# Designing a nanobody against an XRE-family transcriptional regulator

How does a protein grip a surface where acidic and basic side chains lie among small apolar ones? Burying a polar group strips away its water, so the binder must offer a partner in return, and a charge that attracts one neighbour may repel the next.

Our target is an Actinomycetes transcriptional regulator with an XRE-family helix-turn-helix domain. All structures and outcomes here are computed predictions of the interface, with no experiment behind them.

Target sequence: MPKLTLVPRTPRPPARPAPLLRDAVGAVLRAERSAQHRTLADVADAARVSLPHLSEVERGRKEPSSEVLAAICTALDLTLADLLRRTASHVAETTTAPAAPRTAPRVSLSLAA

Starting nanobody: QVQLVESGGGLVQAGGSLRLSCAASGFDFEEYSMYWYRQAPGKEREWVAAIMRLNLTTRYADSVKGRFTISRDNAKNTVYLQMNSLKPEDTAVYYCNVRNSGYPIGGESYWGQGTQVTVSA

Backbone model:
């Protein structure tokens, strides 16, 4: 039999597909929890969700209901607008660029837009 | 431009108290959570305390719980760290910190210059 497995299709340029919404939301929630120096247990208790459920949400393995998402955001002191903005930024970062070569060194203390 | 200026450090005997201040300017202060970190000689910078922007919830590292209190005054654009029952192990440069909420794309941490706290035995 010929070597069908070697050339299944014309190779395409590398592309980074957009993550699933649950992947992006989970990453944003995990990053915020870590930035707040909180454990899964602390946030799960505050949000009144089980620790395994919060873990699955953060890892993008479960789509949280709107109620569960709202509870997690409240526990993390996030508004819905904060979550959506950060999720959009995360999606843009993961679909448009490889890992940036590096952020610019911090030498200035400006947050001006 | 963002500026964070810490003050209130000094030399104090063990068991004593100090109150650190961090005056902030160049951004909409009340829209950001504020943090204190410290760095002892030869050690990595470590988180000490946080105060959240919306609900003003406070959180502390285990090593300072019950002894340190973070607070903020949005009218004065200032965050405070009240340090009680100080120990020699608390000796460090203390830094105020704000994190840009647009992380990671627009996000960076901004730091003050730090204020030295020295606790003698």
């Amino acid at each position: 039999m010929p070597k069908l497995t070697l050339v299944p299709r014309t190779p395409r340029p590398p592309a980074r597909p957009a993550p699933l919404l649950r992947d992006a939301v989970g990453a944003v929630l995990r990053a915020e929890r870590s930035a707040q120096h909180r454990t899964l247990a602390d946030v799960a208790d505050a949000a009144r969700v089980s620790l395994p459920h919060l873990s699955e949400v953060e890892r993008g393995r479960k789509e949280p209901s709107s109620e569960v998402l709202a509870a997690i955001c409240t526990a993390l002191d996030l508004t819905l607008a904060d979550l959506l903005r950060r999720t959009a930024s995360h999606v843009a970062e993961t679909t448009t660029a490889p890992a940036a070569p590096r952020t610019a060194p911090r030498v200035s203390l400006s947050l001006a837009a | 431009q963002v500026q964070l200026v810490e003050s209130g450090g000094g030399l104090v005997q063990a068991g004593g108290s100090l109150r650190l201040s961090c005056a902030a300017s160049g951004f909409d202060f009340e829209e950001y959570s504020m943090y204190w970190y410290r760095q002892a000689p030869g050690k990595e910078r470590e988180w000490v305390a946080a105060i959240m922007r919306l609900n003003l919830t406070t959180r502390y590292a285990d090593s300072v719980k019950g002894r340190f209190t973070i607070s903020r005054d949005n009218a004065k654009n200032t965050v405070y760290l009240q340090m009680n029952s100080l120990k020699p192990e608390d000796t460090a440069v203390y830094y105020c910190n704000v994190r840009n909420s647009g992380y990671p794309i627009g996000g960076e941490s901004y730091w003050g210059q730090g204020t030295q706290v020295t606790v003698s035995a």

Numbering runs sequentially along each chain, without an antibody scheme. Substitutions always belong to the binder and fall in its three binding loops, CDR1 to CDR3. Each variant is compared with the parent sequence, the best design so far, and only an improvement is carried forward.

1. Does a variant with Tyr35 to Trp, Arg59 to Trp and Arg99 to Asn, one in each loop, bind more tightly? No, predicted binding is essentially unchanged. Two positive charges go and aromatic surface grows, but neither this variant nor the starting design can be placed reliably on the target.

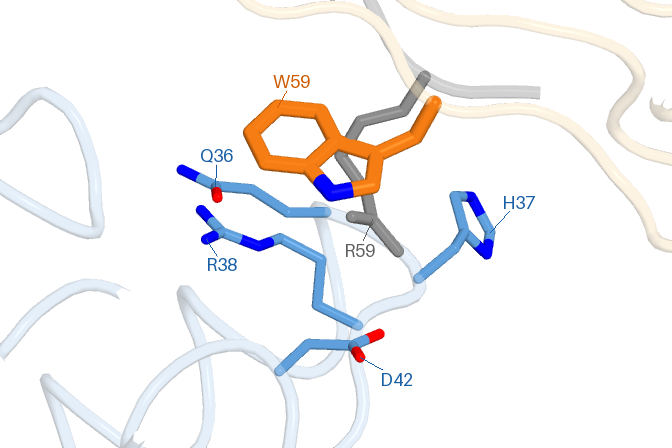
Arg59 to Trp near target Gln36, His37 and Arg38, with the old side chain gray, the new one orange and target residues blue. The close-ups each come from a single predicted structure, whose polar contacts are dashed; the description keeps to bonds found in a majority of the models.

2. Do Leu54 to Thr in CDR2, with Ser101 to Leu and Tyr110 to Leu in CDR3, reduce the binder's hold? Yes, the predicted hold is reduced. CDR2 becomes more polar and CDR3 loses hydroxyls, but without a trustworthy pose we cannot blame any contact.

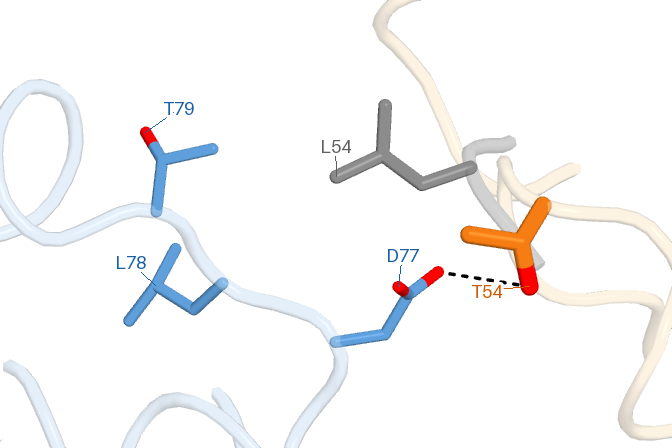
Leu54 to Thr beside target Asp77, Leu78 and Thr79.

3. What comes of Met52 to Tyr and Asn55 to His in CDR2, plus Ser101 to Glu in CDR3? Computed binding is impaired. Two rings and an acid arrive, and what they touch remains uncertain.

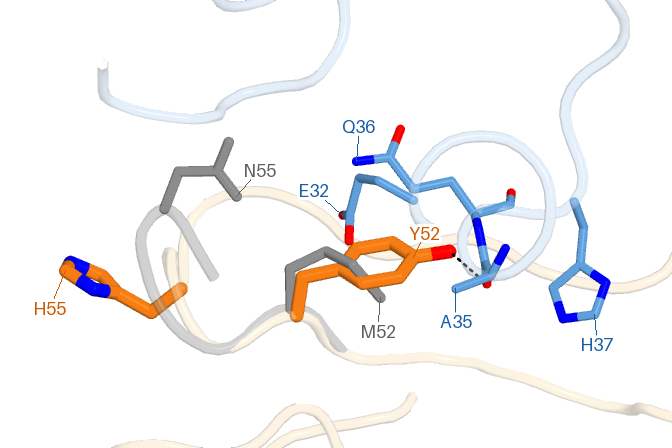
Met52 to Tyr and Asn55 to His near target Glu32, Gln36 and His37, with the old binder laid onto the new pose.

4. Should Val98 to Tyr, Ser101 to Arg and Ile105 to Lys, all in CDR3, make binding worse? Yes, it is expected to be worse. The loop gains bulk and positive charge without settling into a credible interface.

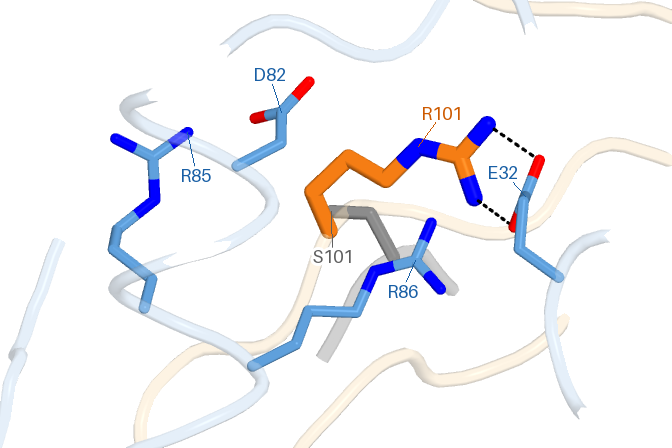
Ser101 to Arg with target Glu32, Asp82, Arg85 and Arg86.

5. Do Arg53 to Tyr in CDR2, with Pro104 to His and Tyr110 to Met in CDR3, tighten or loosen the complex? They loosen the modelled complex. Removing proline generally frees a backbone, but the docking is too doubtful to say whether that matters.

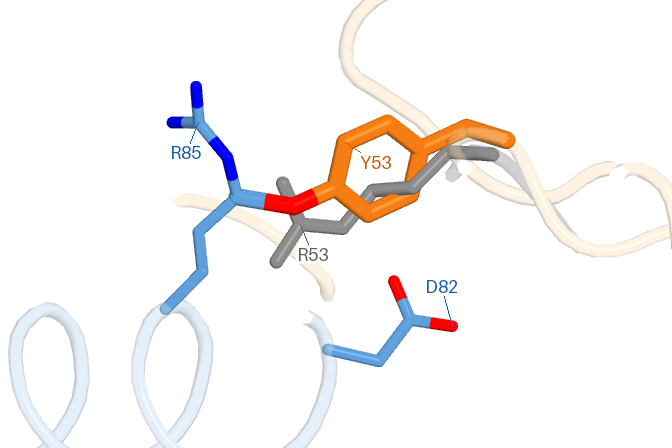
Arg53 to Tyr near target Asp82 and Arg85, with the old binder laid onto the new pose.

6. Is binding tighter with Arg53 to Phe in CDR2 and Ser101 to Gly in CDR3? No, it is predicted to be weaker. A charge gives way to an apolar ring and CDR3 gains flexibility, again with no dependable contacts to interpret.

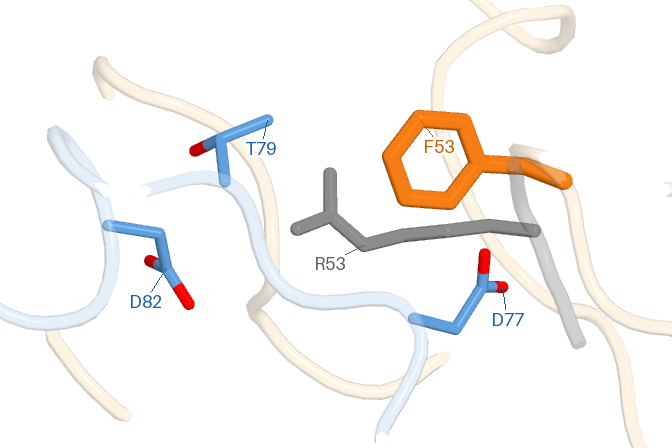
Arg53 to Phe beside target Asp77, Thr79 and Asp82.

7. Does the hold suffer with Arg59 to Lys in CDR2 and Tyr110 to Trp in CDR3? Yes, the computed hold weakens. Both substitutions keep their chemical class, and the unresolved pose leaves the loss unexplained.

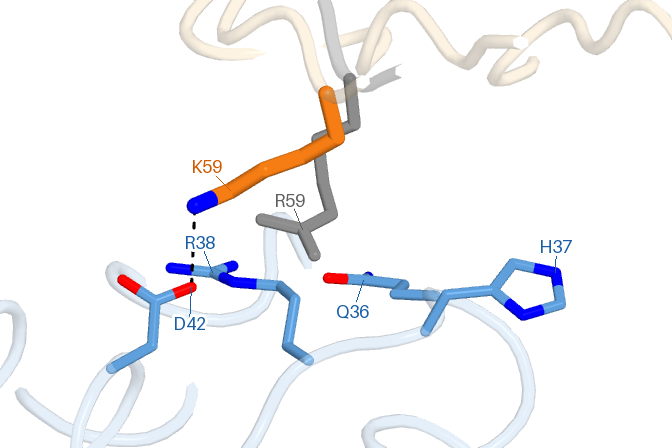
Arg59 to Lys near target Gln36, His37, Arg38 and Asp42.

8. How does binding respond to Tyr35 to Ser, Arg53 to Ile and Pro104 to Phe, one in each loop? Predicted binding is impaired. CDR1 loses a ring while the other loops gain apolar surface, and the binder's placement stays uncertain.

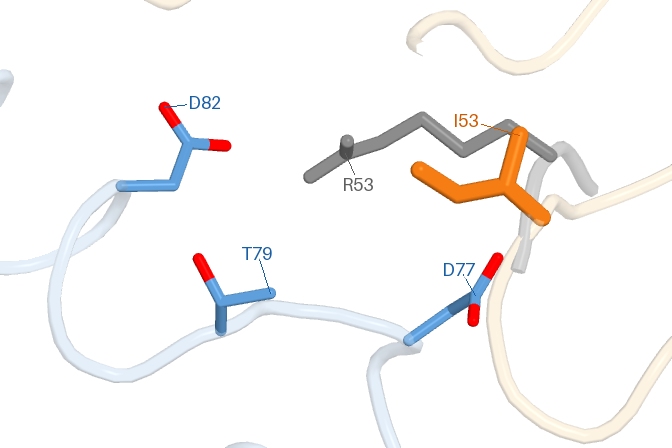
Arg53 to Ile beside target Asp77, Thr79 and Asp82.

9. Should a variant with Arg53 to Lys and Asn55 to Gln, both in CDR2, bind worse? No, it is predicted to bind better, and now has a well-defined pose. Lys53 forms a salt bridge with target Asp82 and a backbone hydrogen bond to target Asp77, though it sits near the target's like-charged Arg86. Gln55 hydrogen-bonds to that same Asp77 through both side chain and backbone, and to the backbone of target Thr74. Glutamine's extra methylene may supply the reach, but neither substitution is tested alone. Both enter the parent sequence.

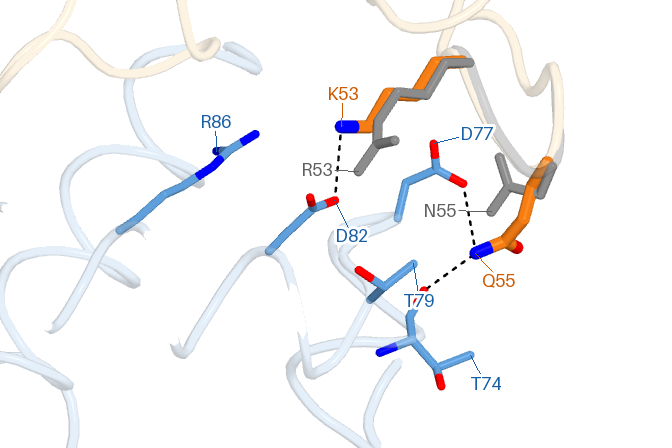
Arg53 to Lys and Asn55 to Gln with target Thr74, Asp77, Asp82 and Arg86.

10. Is the complex tighter or looser with Leu54 to Ile in CDR2, plus Tyr103 to Met and Pro104 to Leu in CDR3? The modelled complex is looser. Ile54 keeps leucine's contacts with target Asp77 and Thr79 and adds target Leu78, while positions 103 and 104 contribute little contact before or after. The binder shifts, however, and the losses include hydrogen bonds from Gln55 to target Asp77 and from Ser101 to target Arg86, which may outweigh the extra packing.

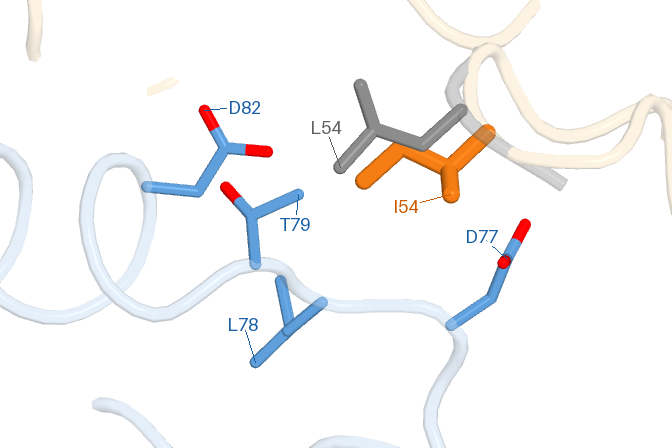
Leu54 to Ile near target Asp77, Leu78 and Thr79, with the old binder laid onto the new pose.

11. Do Tyr35 to Leu in CDR1, with Ile105 to Leu and Gly106 to Ser in CDR3, strengthen binding? No, predicted binding is far weaker, and the pose becomes unreliable. In the parent sequence, Ile105 rests against target Ala27, Ala31 and His90, Tyr35 grazes the target around His37, and Gly106 has no lasting contact. Side-chain shape or glycine's backbone freedom could matter, but we cannot separate them.

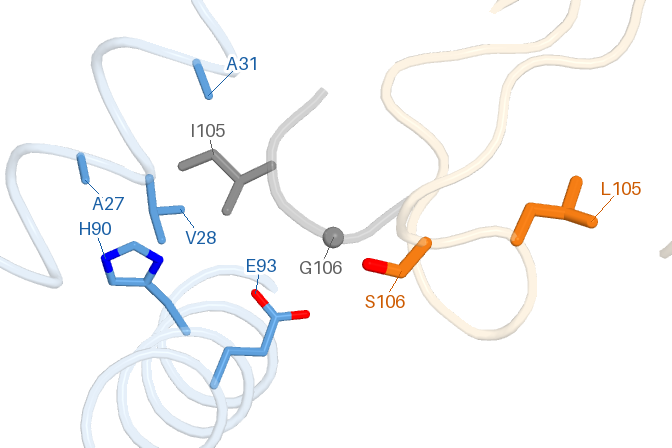
Ile105 to Leu and Gly106 to Ser near target Ala27, Ala31 and His90, with the variant laid onto the earlier pose.

12. Is the hold reduced by Lys53 to Arg in CDR2, with Arg99 to Ala and Ile105 to Pro in CDR3? Yes, the predicted hold is reduced. Arg53 preserves lysine's contacts, so suspicion falls on CDR3. In a shifted pose, Ala99 loses arginine's packing against target Ala35, and Pro105 only brushes target Ala31. New packing by binder Leu54 and Tyr103 apparently fails to compensate.

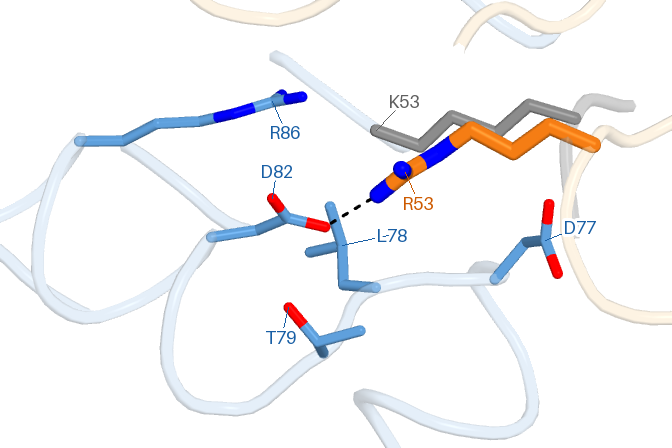
Lys53 to Arg with target Asp77, Asp82 and Arg86.

13. What follows from Leu54 to Arg in CDR2, with Gly102 to Met and Ile105 to Val in CDR3? Computed binding is impaired. Met102 gains packing against target Arg85, but Val105 loses steady contact and Arg54 gives up leucine's packing and backbone bond to target Asp77. As the binder moves, Lys53 and Gln55 also lose hydrogen bonds, suggesting that CDR2 is partly unseated.

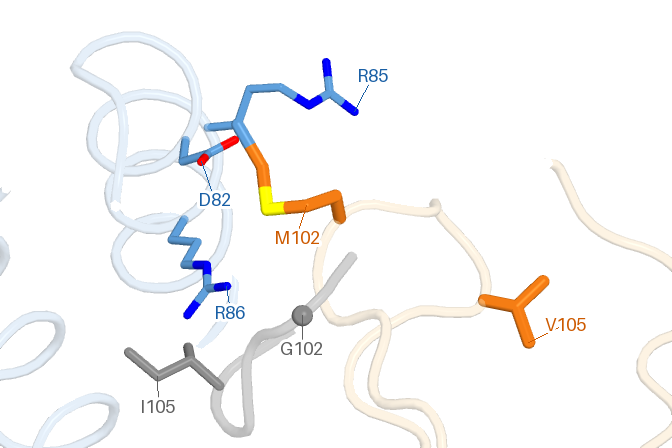
Ile105 to Val and Gly102 to Met with target Asp82, Arg85 and Arg86, the old binder laid onto the new pose.

14. Should we expect worse binding from Lys53 to Arg and Leu56 to Gly in CDR2, plus Ser101 to Pro in CDR3? No, predicted binding is far better. Arg53 keeps the same partners, and position 56 has no stable contact either way. Pro101 lies against target Arg86, where serine made a backbone hydrogen bond. The pose adjusts, bringing Leu54 against target Leu78 and Tyr103 against target Glu93. These modest changes hardly explain so large a gain; perhaps glycine eases a turn while proline stiffens CDR3. All three substitutions are carried forward.

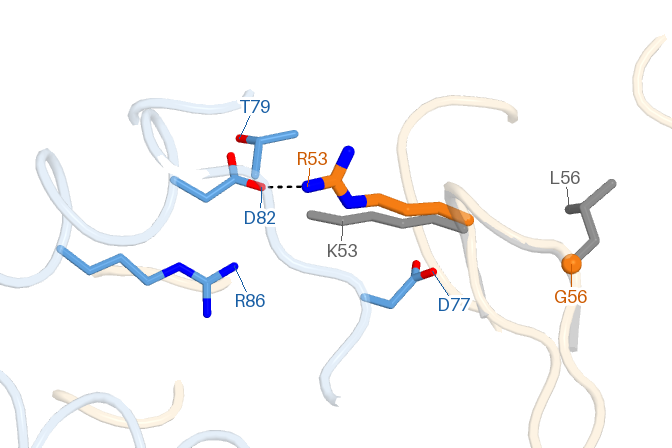
Lys53 to Arg and Leu56 to Gly with target Asp77, Thr79, Asp82 and Arg86.

15. Do Gln55 to Asp in CDR2, with Arg99 to Ile and Tyr103 to Gln in CDR3, tighten or loosen the complex? They greatly loosen the modelled complex, leaving no reliable pose. Asp55 puts an acid where glutamine bonded to target Asp77, inviting repulsion. Ile99 cannot make the salt bridge that Arg99 now forms with target Glu32, and Gln103 lacks the ring that leaned on target Glu93. Any of these could contribute.

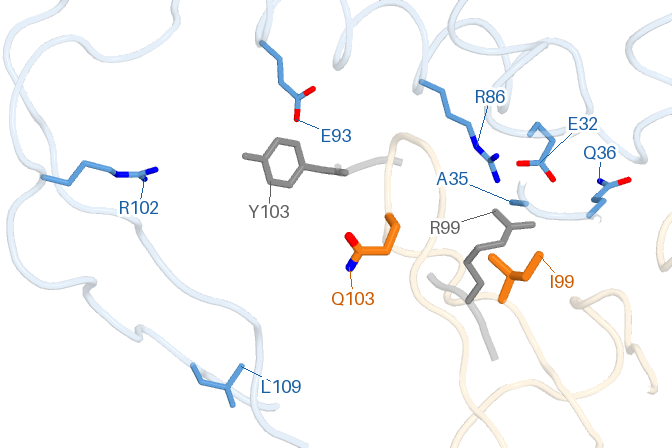
Arg99 to Ile and Tyr103 to Gln with target Glu32, Ala35, Arg86 and Glu93.

16. Does a variant with Met34 to Ala in CDR1, plus Gly102 to Ala and Ile105 to Pro in CDR3, bind more tightly? Yes, predicted binding is tighter. Position 34 has no steady contact, and Ala102 only skims the target. Pro105 settles against target Ala31 and Ala35, a compact apolar fit replacing isoleucine's broader one. The pose shifts and some packing is lost, but Pro101 gains a backbone hydrogen bond to target Arg86, while Arg53 escapes that residue's like charge. Pro105 also appeared in the losing variant 12, so its value may depend on context. This becomes the parent sequence.

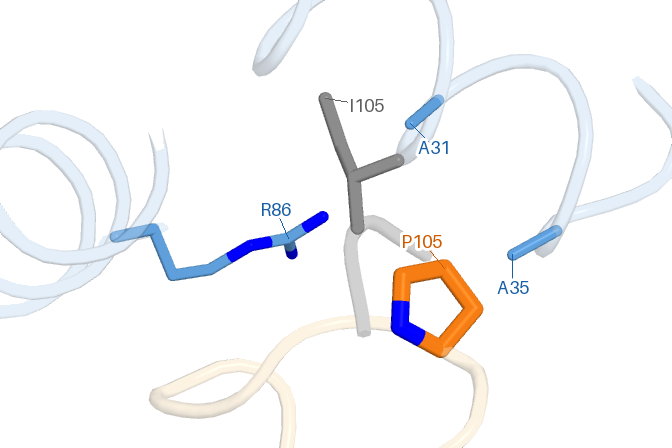
Ile105 to Pro with target Ala31, Ala35 and Arg86, the old binder laid onto the new pose.

17. Do Leu54 to Thr in CDR2 and Arg99 to Ile in CDR3 lessen the hold? Yes, the computed hold falls sharply. Thr54 trades packing against target Asp77 for another hydrogen bond to it. Ile99 loses the salt bridge with target Glu32, which may cost more than is gained by removing a positive charge near target Arg86. Neither effect is isolated.

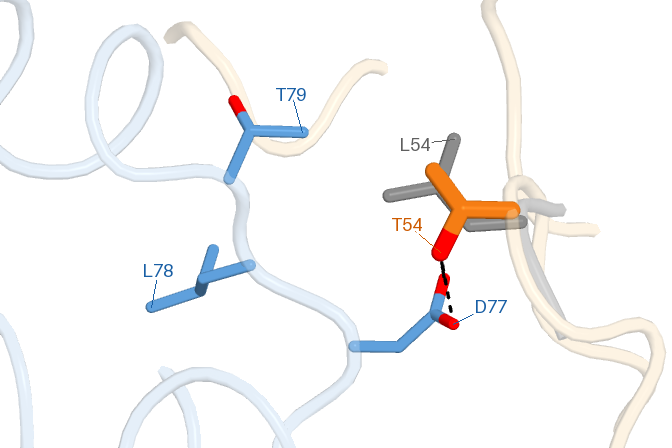
Leu54 to Thr beside target Asp77, Leu78 and Thr79.

18. What is the outcome of Pro101 to His and Pro104 to Tyr, both in CDR3? Predicted binding is severely impaired. His101 adds packing and a hydrogen bond to target Glu32, and Tyr104 lies against target Arg86 and His90. Yet Pro105 loses its seat on target Ala31 and Ala35. Plausibly, the replaced prolines maintain a loop shape worth more than the new contacts.

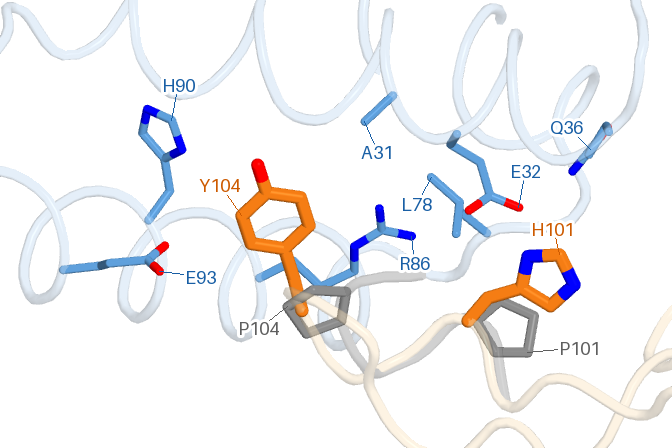
Pro101 to His and Pro104 to Tyr near target Glu32, Arg86 and His90, with the old binder laid onto the new pose.

19. Should Tyr35 to Ile in CDR1 and Ala102 to Asn in CDR3 worsen binding? Yes, it is expected to be worse than for the parent sequence. Asn102 gains hydrogen bonds to target Arg85 and packing against target Asp82, but Ile35 scarcely reaches target His37, where tyrosine packed. Hydrogen bonds that compete with water may not repay that lost ring contact.

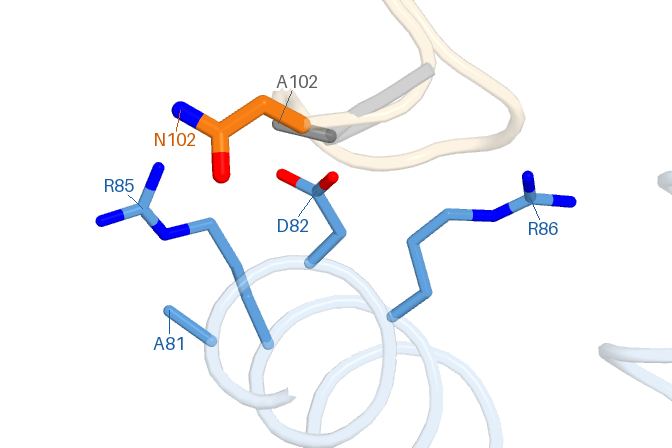
Ala102 to Asn with target Ala81, Asp82, Arg85 and Arg86.

The best design overall is variant 16, predicted to bind far better than the start and with a confidently modelled interface. It carries Met34 to Ala, Asn55 to Gln, Leu56 to Gly, Ser101 to Pro, Gly102 to Ala and Ile105 to Pro, with position 53 back at arginine.

Final sequence: QVQLVESGGGLVQAGGSLRLSCAASGFDFEEYSAYWYRQAPGKEREWVAAIMRLQGTTRYADSVKGRFTISRDNAKNTVYLQMNSLKPEDTAVYYCNVRNPAYPPGGESYWGQGTQVTVSA

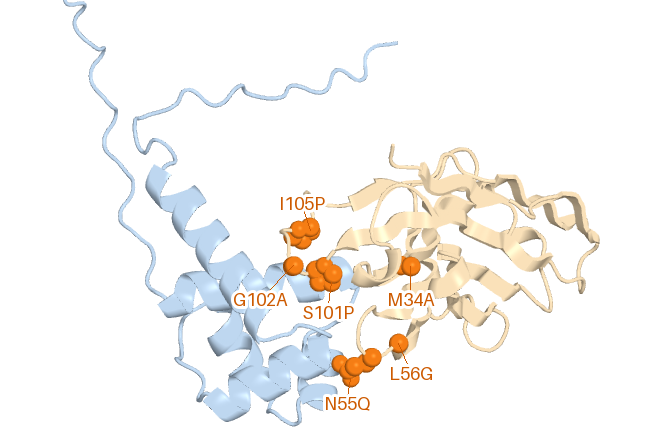
The whole final complex, with the target pale blue, the binder pale orange and side chains that differ from the start as orange spheres.

So what does this target want? The predictions favor a CDR2 whose backbone at positions 53 to 55 hydrogen-bonds to target Asp77. They favor a positive side chain at 53 for target Asp82, leucine at 54 for packing, and the neutral amide of glutamine at 55 for target Thr74 and Asp77. Binder Met52 packs alongside, while aromatic Tyr35 and framework Tyr37 and Trp47 gather around target His37.

In CDR3, they favor arginine at 99 for target Glu32, proline at 101 with its backbone bonded to target Arg86, and a compact apolar residue at 105 against target Ala31 and Ala35. Small residues at 34, 56 and 102 accompany the gains, although none is tested alone.

The predictions discourage removing the charge at 53 or 99, replacing Leu54, putting an acid at 55, losing the ring at 35, or exchanging the prolines at 101 and 104 for bulky rings. Added contacts seem to help little when they disturb how the loops already sit.